The starting design is a 64-residue minibinder directed at a bacterial radical SAM protein, whose sequence here may represent a single domain.

Target: MCDLSLKIIDKLNTNNIRCTVLTKGVFPSELGNRNGCSNKNEYGITLVSLNEKFREEFEPNSAKFKDRINSLKYLHKKGFKTWVSMEPYPTPNLIKQDLIEILESVSFVDKIVFGKLNYNIKSSEFKYNKEFYNSLTLTVIKFCKKNGIDCHIKQGTQNQ

Starting design: MIRIRRKSDNTVELIVEEDDGTVFEIEVTADRPAKLVIDDPDGRYTLVLGMDSEGRVYIYERES

A model of the two together, with the target as the first chain:
């Protein structure tokens, strides 16, 4: 995470304002120090793949997926509420991957947000776009219900 | 240096002073997210700042 983000979190907490944080980086372990208002902070990572070649192409300058997960898991073990943003989730013409494998890697979190990929020409050209996201949405909902995870499907991800 | 002023239950003002004396004032509300683009030697970052319905400030950090 960049220094300004960390300074903003700290200053908000010293002023008794709780934070919800999302990053494609790693959380420094110092955030695990529970004091006062910071105990109520919520921490999340963006995770749309486990494939490092996909990360290098589409998320340059981001932390490796395992490092994101491990830093989030540390905060979970310290008693913080944790969450994952699985948005924008890529279509199979960008990458073929197993959503269940990704979900299992973060089954410890309290909340998952799932959403489709907009604003990508290849994703928009995927022939079975509606069927793909409708099917994945059902998978995410079922997984979250089974594991006691709060589920939020981003508006526009499911189509009739 | 960062200073904070709570203006209401739904509004927080961040006042960010950089080392070169530049001052940014950011109003964080539930109505509309604020964007801050940070361009420093280590990279370019976008922060999206807002408030959720429980009065938490959300901080979404993106690298460019």
């Amino acid at each position: 995470m960049c220094d300004l983000s960390l300074k903003i979190i700290d200053k908000l907490n010293t002023n008794n304002i709780r934070c919800t944080v999302l990053t494609k980086g790693v959380f420094p372990s110092e955030l695990g120090n529970r004091n006062g208002c910071s105990n109520k902070n919520e921490y999340g990572i963006t995770l749309v793949s486990l494939n490092e070649k996909f990360r290098e192409e589409f998320e340059p300058n981001s932390a490796k997926f395992k490092d994101r997960i491990n830093s989030l898991k540390y905060l979970h073990k310290k008693g913080f509420k944790t969450w994952v943003s699985m948005e924008p989730y890529p279509t199979p013409n960008l990458i073929k991957q197993d959503l269940i494998e990704i979900l299992e890697s973060v089954s410890f979190v309290d909340k998952i947000v799932f959403g489709k990929l907009n604003y990508n020409i290849k994703s928009s050209e995927f022939k079975y776009n509606k069927e793909f996201y409708n099917s994945l949405t059902l998978t995410v909902i079922k997984f979250c219900k089974k594991n006691g995870i709060d589920c939020h499907i981003k508006q526009g991800t499911q189509n009739q | 240096m960062i200073r904070i002023r709570r203006k209401s239950d739904n509004t927080v003002e961040l006042i960010v002073e950089e080392d070169d004396g530049t001052v940014f004032e950011i109003e964080v509300t539930a109505d509309r997210p604020a964007k801050l683009v940070i361009d420093d030697p280590d990279g370019r970052y976008t922060l999206v700042l807002g408030m959720d319905s429980e009065g938490r400030v959300y901080i979404y950090e993106r690298e460019s």

The binder's sixth strand pairs with a target strand, with Val57, Ile59 and Glu61 forming backbone hydrogen bonds to target Arg18, Thr20 and Leu22. Nearby, binder Ile2, Ile4 and Leu14 cover the target helix bearing Ile8, Lys11 and Leu12. All structures and outcomes described here are computational predictions, untested by experiment. Each step modifies the best design so far and is compared with it, and substitutions are carried forward only where stated.

The first step, Ile2Val/Ile4Val, improves predicted binding. Both positions lie in the binder's first strand. Val2 retains target Ile8 and Lys11 but lets go of Lys7, while Val4 still meets target Lys11, Leu12 and Asn15. Binder Leu14 gains contact with target Leu12, so the smaller side chains may let the sheet settle against the helix, although neither can be credited alone. Both are kept.

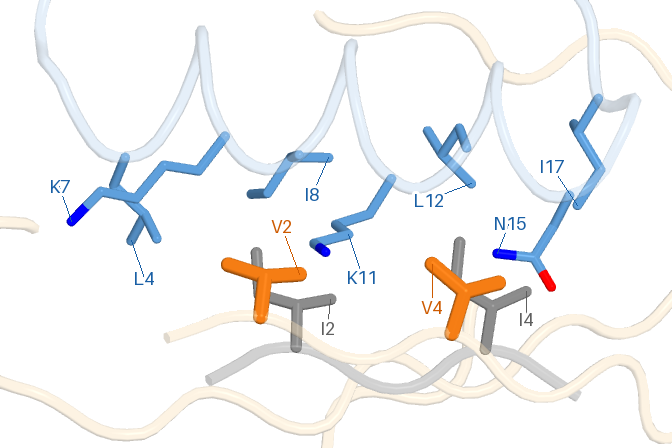
Ile2Val/Ile4Val beside target Ile8, Lys11, Leu12 and Asn15, with old side chains gray, new ones orange and target residues blue. In every panel, a dashed line is a polar contact in that particular model; only those that persist from model to model count as bonds in the text.

Ile38Leu/Tyr60Val comes out behind in the prediction. In the fourth strand, Leu38 touches target Leu4 as the isoleucine did. In the sixth, Val60 keeps target Leu22 but no longer reaches Trp83. The missing aromatic contact is a plausible cause, though the paired substitution leaves this open.

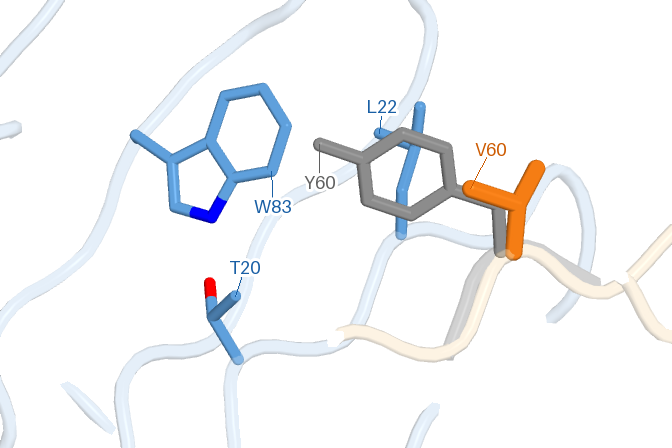
Tyr60Val with target Thr20, Leu22 and Trp83.

With Val57Thr/Glu63Asp, predicted binding is greatly reduced. Thr57 preserves the strand pairing but loses target Ile17 and brings a hydroxyl to a hydrophobic site beside target Leu12. In the terminal loop, Asp63 trades contact with target Asn61 for a salt bridge to Lys24. Poor accommodation of the polar threonine could explain the drop, but its effect is not isolated.

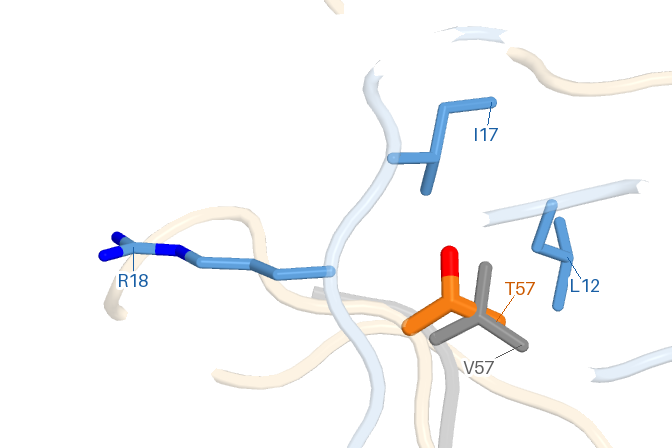
Val57Thr with target Leu12, Ile17 and Arg18.

Ser64Asn leaves predicted binding essentially unchanged. The binder's last residue, previously without a persistent contact, forms a hydrogen bond through its backbone to target Asn61. Such a bond at a presumably mobile chain end may be worth little.

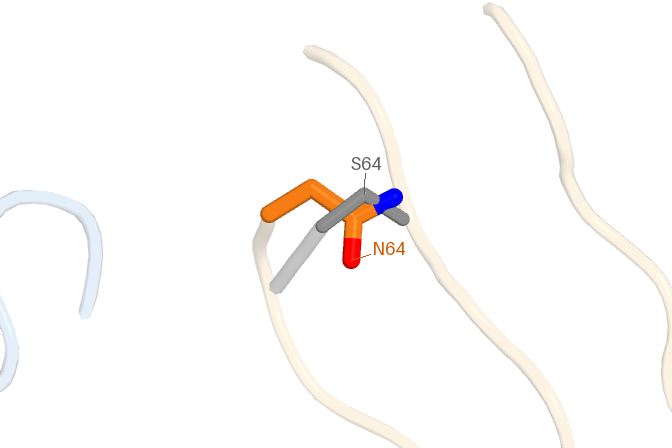
Ser64Asn, with no target residue near enough to be drawn.

Leu47Tyr, in the fifth strand, comes out ahead in the prediction. The leucine touched only target Ser5. The tyrosine also lies against target Leu4 and hydrogen-bonds to both the side chain and backbone of Ser5. A ring tipped with a hydroxyl appears well suited to this partly nonpolar, partly polar start of the helix. Tyr47 joins the best design so far.

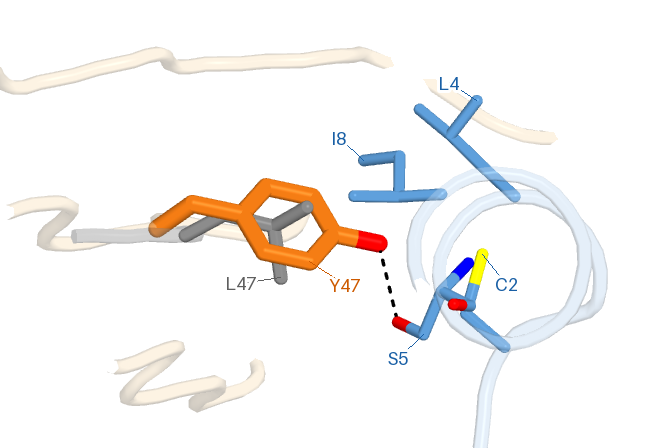
Leu47Tyr with target Cys2, Leu4, Ser5 and Ile8.

Predicted binding is reduced by Tyr60Phe/Ser64Tyr. Phe60 maintains the contacts with target Leu22 and Trp83, whereas Tyr64 merely grazes target Asn61 and lacks the backbone hydrogen bond that Ser64 makes in the best design so far. Either the removed hydroxyl at position 60 or the bulkier terminus could be responsible, and the contacts do not decide between them.

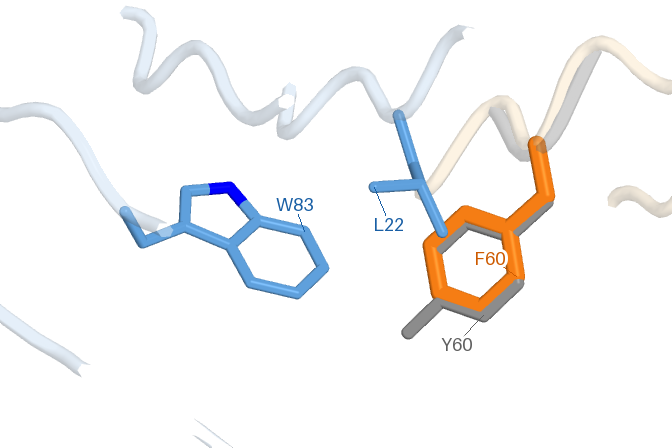
Tyr60Phe with target Leu22 and Trp83.

Tyr60Gln on its own also falls behind in the prediction. The glutamine holds neither target Leu22 nor Trp83, and the binder adopts a different pose. A flexible polar amide is probably a poor replacement for a broad ring on this hydrophobic patch, which may help fix the binder's orientation.

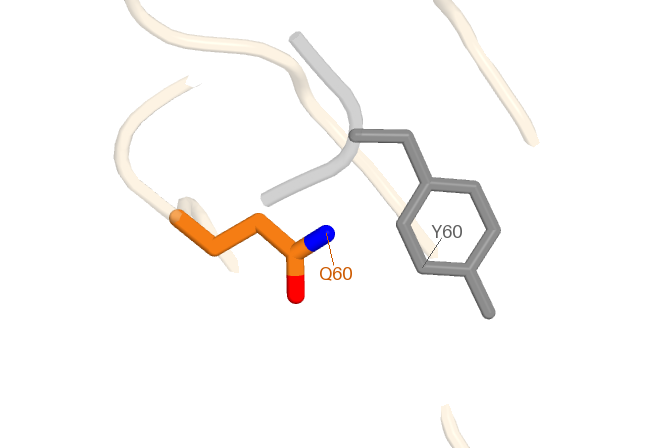
Tyr60Gln, with the old binder overlaid on the new pose and no target residue near enough to be drawn.

Glu61Ser reduces predicted binding sharply. At the end of the paired strand, the glutamate rests against target Met1 and hydrogen-bonds to Ser5, Thr23 and the backbone of Cys2. Serine keeps only the main-chain pairing with target Leu22, and the binder's tail also loses its contacts with target Asn61. The long carboxylate side chain seems to act as an anchor between the target's amino terminus and its strand.

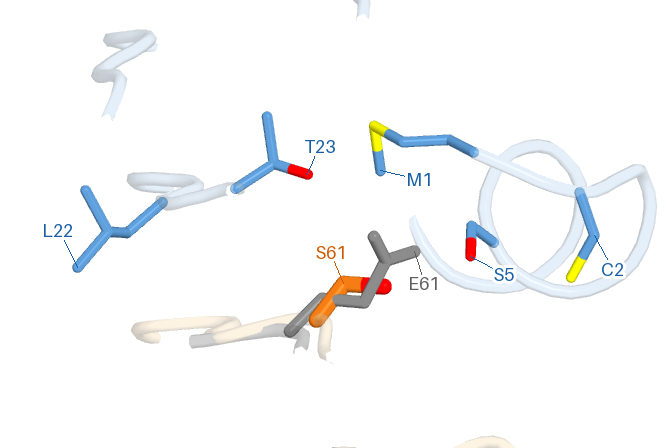
Glu61Ser with target Met1, Cys2, Ser5, Leu22 and Thr23.

Leu14Val, in the second strand, comes out behind in the prediction. The leucine lies against target Ile8, whereas valine makes no lasting contact with the target. The shorter side chain probably leaves the hydrophobic space next to the helix underfilled.

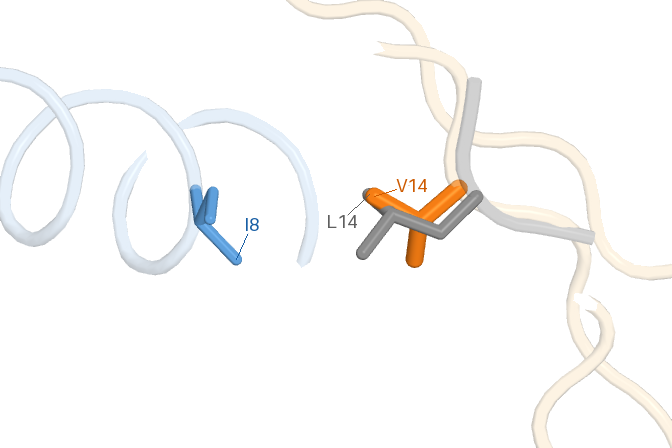
Leu14Val with target Ile8.

For Glu61Asp, predicted binding is again reduced. Aspartate conserves the charge, the pairing with target Leu22 and the hydrogen bond to Thr23, but loses target Met1, Cys2 and Ser5. Binder Tyr47 also shifts its contacts from target Leu4 toward Cys2. Together with the milder penalty than for serine, this suggests that a carboxylate helps but needs the reach of glutamate.

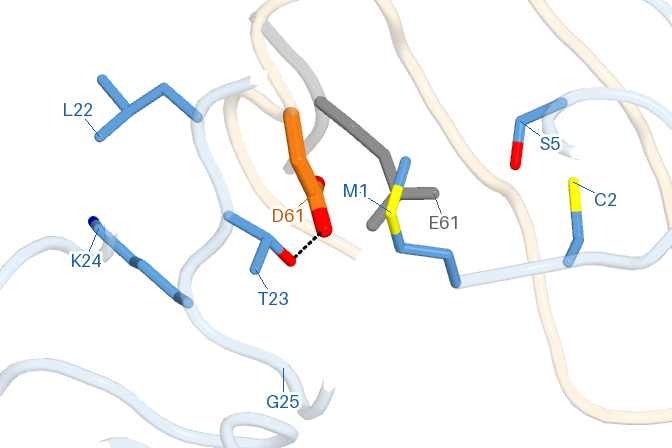
Glu61Asp with target Met1, Cys2, Ser5 and Thr23.

Val12Ile makes no appreciable difference to predicted binding. Both residues touch target Ile17 from the second strand, and the added methyl group finds no new partner.

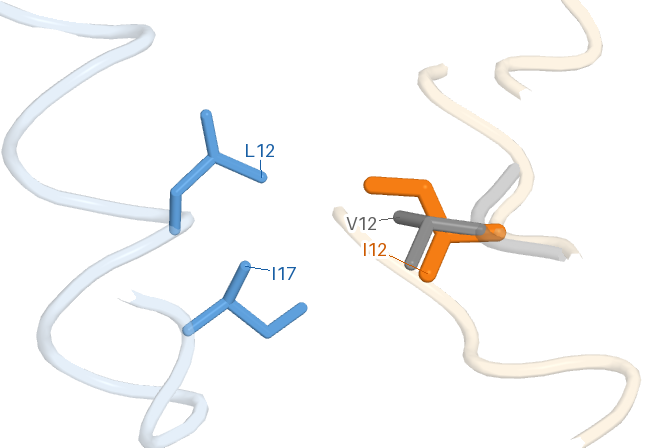
Val12Ile with target Leu12 and Ile17.

Asp40Arg, in the fourth strand, improves predicted binding. The aspartate had no stable contact, and the arginine only brushes target Cys2 and Leu4. Elsewhere, binder Arg56 and Glu61 gain close contact with target Cys19 and Thr23 respectively, while Ile38 loses target Leu4. These shifts do not clearly explain the gain. Asp40 lay near target Asp3 in some earlier models, so a more favorable local charge is one possibility. Arg40 is carried forward.

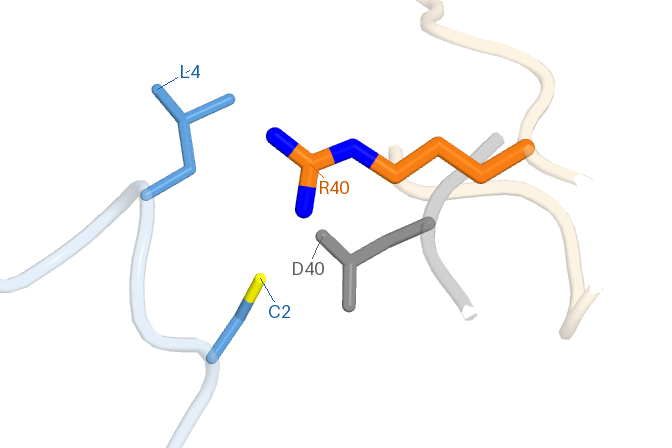
Asp40Arg with target Cys2 and Leu4.

After Leu14Ile, predicted binding is about the same. The leucine's firm contact with target Ile8 gives way to glancing ones with Ile8 and Leu12. Since isoleucine is tolerated and valine is not, hydrophobic volume may matter more here than a particular contact.

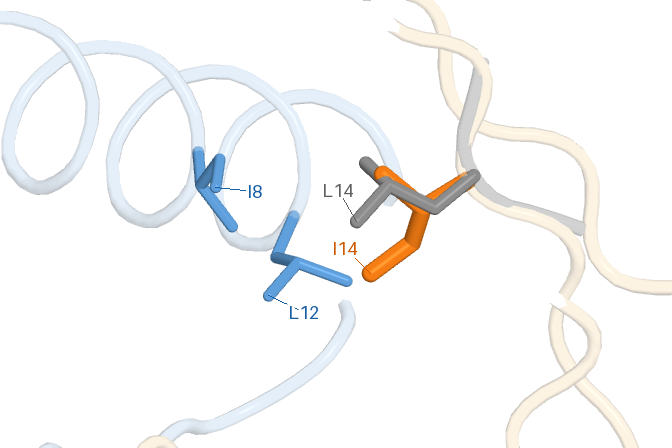
Leu14Ile with target Ile8 and Leu12.

Leu49Phe comes out level in the prediction. The ring extends from the fifth strand to target Ile8, which Leu49 did not consistently reach. Binder Val2 and Leu14 already cover that residue, perhaps leaving little to gain.

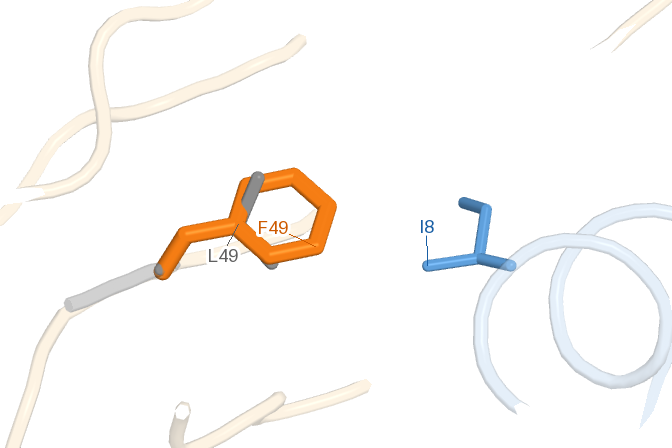
Leu49Phe with target Ile8.

With Arg3Glu, predicted binding is unchanged. This first-strand position had no regular partner and now forms a salt bridge with target Lys11, while binder Glu61 sits less snugly against target Thr23. Ion pairs exposed to water often contribute little, which may be the case here.

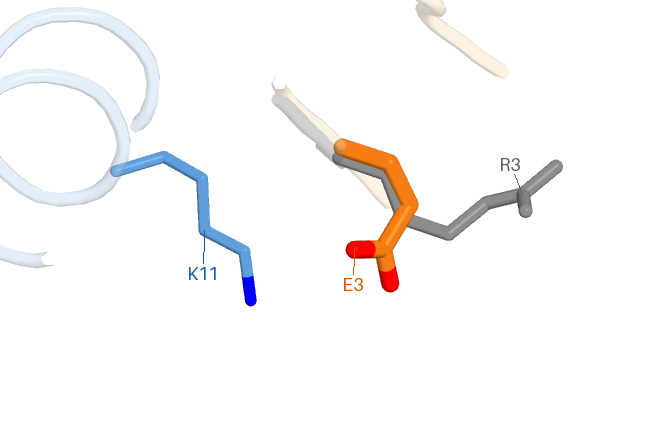
Arg3Glu with target Lys11.

Arg56Phe/Tyr58Arg comes out far behind in the prediction. Both positions belong to the pairing strand. Phe56 still lies against target Arg18, Cys19 and Glu42, but the salt bridge to Glu42 disappears, as does the like-charge approach to Arg18. Arg58 contacts target Thr20 more fully than the tyrosine did, and binder Val16 loses target Leu4. The lost salt bridge may outweigh any relief of repulsion, although the change at position 58 could also contribute.

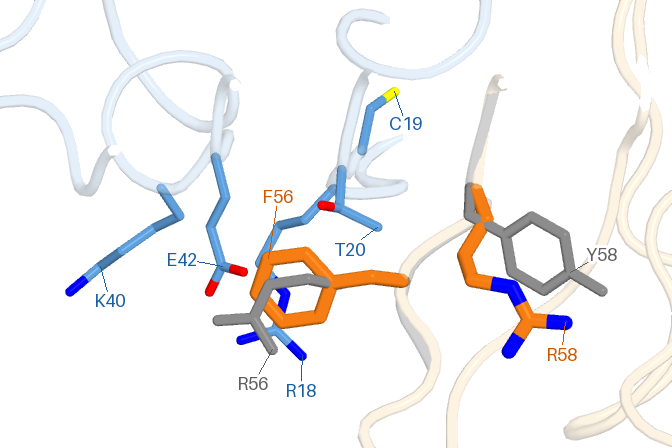
Arg56Phe/Tyr58Arg with target Arg18, Cys19, Thr20 and Glu42.

Ser64Asn, now in a design carrying Tyr47 and Arg40, again has no clear effect on predicted binding. The serine skims target Asn61 and the asparagine has no persistent partner, consistent with a loosely held terminus.

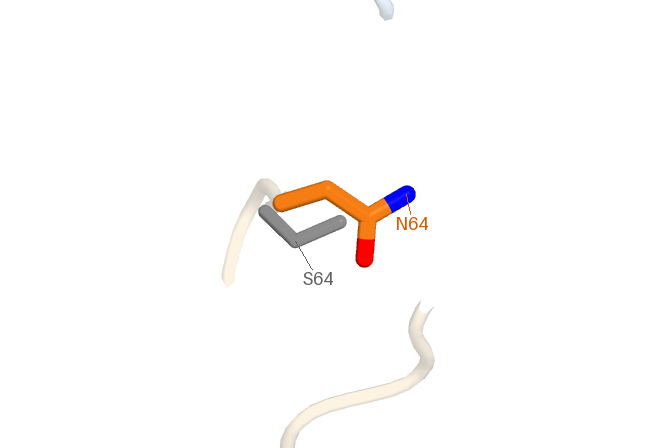
Ser64Asn, with no target residue within drawing range.

Ile59Leu leaves predicted binding where it was. The backbone hydrogen bonds to target Thr20 and Leu22 persist, while the side chain exchanges target Leu12 and Cys19 for Ser5, Ile8 and Ile9. Binder Glu63 also gains a salt bridge to target Lys24. The groove between helix and strand apparently accepts either aliphatic shape.

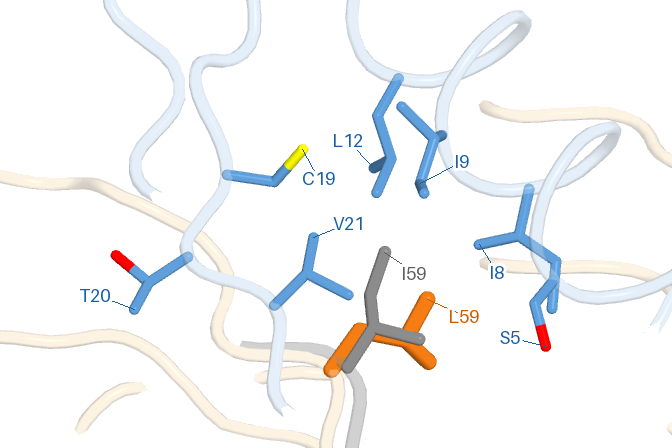
Ile59Leu with target Ser5, Ile8, Ile9, Leu12 and Cys19.

Leu49Phe/Glu63Lys is neither ahead nor behind in the prediction. Phe49 again reaches target Ile8. Lys63, like the glutamate before it, only skirts the target loop around Pro60 and Asn61, and binder Glu61 loses its hydrogen bond to the target Cys2 backbone. As Leu49Phe alone was neutral, the charge at position 63 seems to matter little.

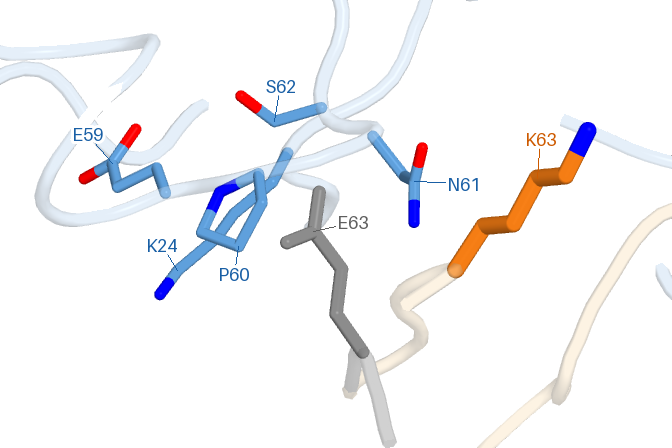
Glu63Lys with target Lys24, Glu59, Pro60, Asn61 and Ser62.

The best design overall carries Ile2Val/Ile4Val/Asp40Arg/Leu47Tyr. Its predicted binding is greatly improved over the start, and its interface is modelled with confidence.

Final design: MVRVRRKSDNTVELIVEEDDGTVFEIEVTADRPAKLVIDRPDGRYTYVLGMDSEGRVYIYERES

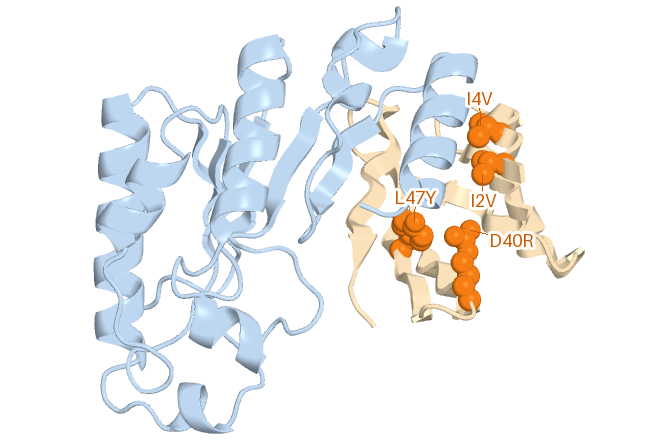
The final complex, with the target pale blue, the binder pale orange and side chains that differ from the start shown as orange spheres.

For this target, the predictions favor a binder strand paired with target Arg18, Thr20 and Leu22, with hydrophobic side chains covering the neighboring helix. The strand does best with Glu61 reaching the target's amino terminus and Thr23, Tyr60 over target Leu22 and Trp83, and isoleucine or leucine at position 59. Nonpolar Val57 and Arg56, which pairs with target Glu42, also appear worth preserving, though each was changed only alongside another residue. Against the helix, the favored residues are valines at positions 2 and 4 taken together, leucine or isoleucine at 14, a hydrogen-bonding tyrosine at 47, and arginine rather than aspartate at 40. The predictions argue against shortening the side chains at 14 or 61 and against giving up the ring at 60, while extra contacts from positions 3, 49 and the tail bring no evident benefit.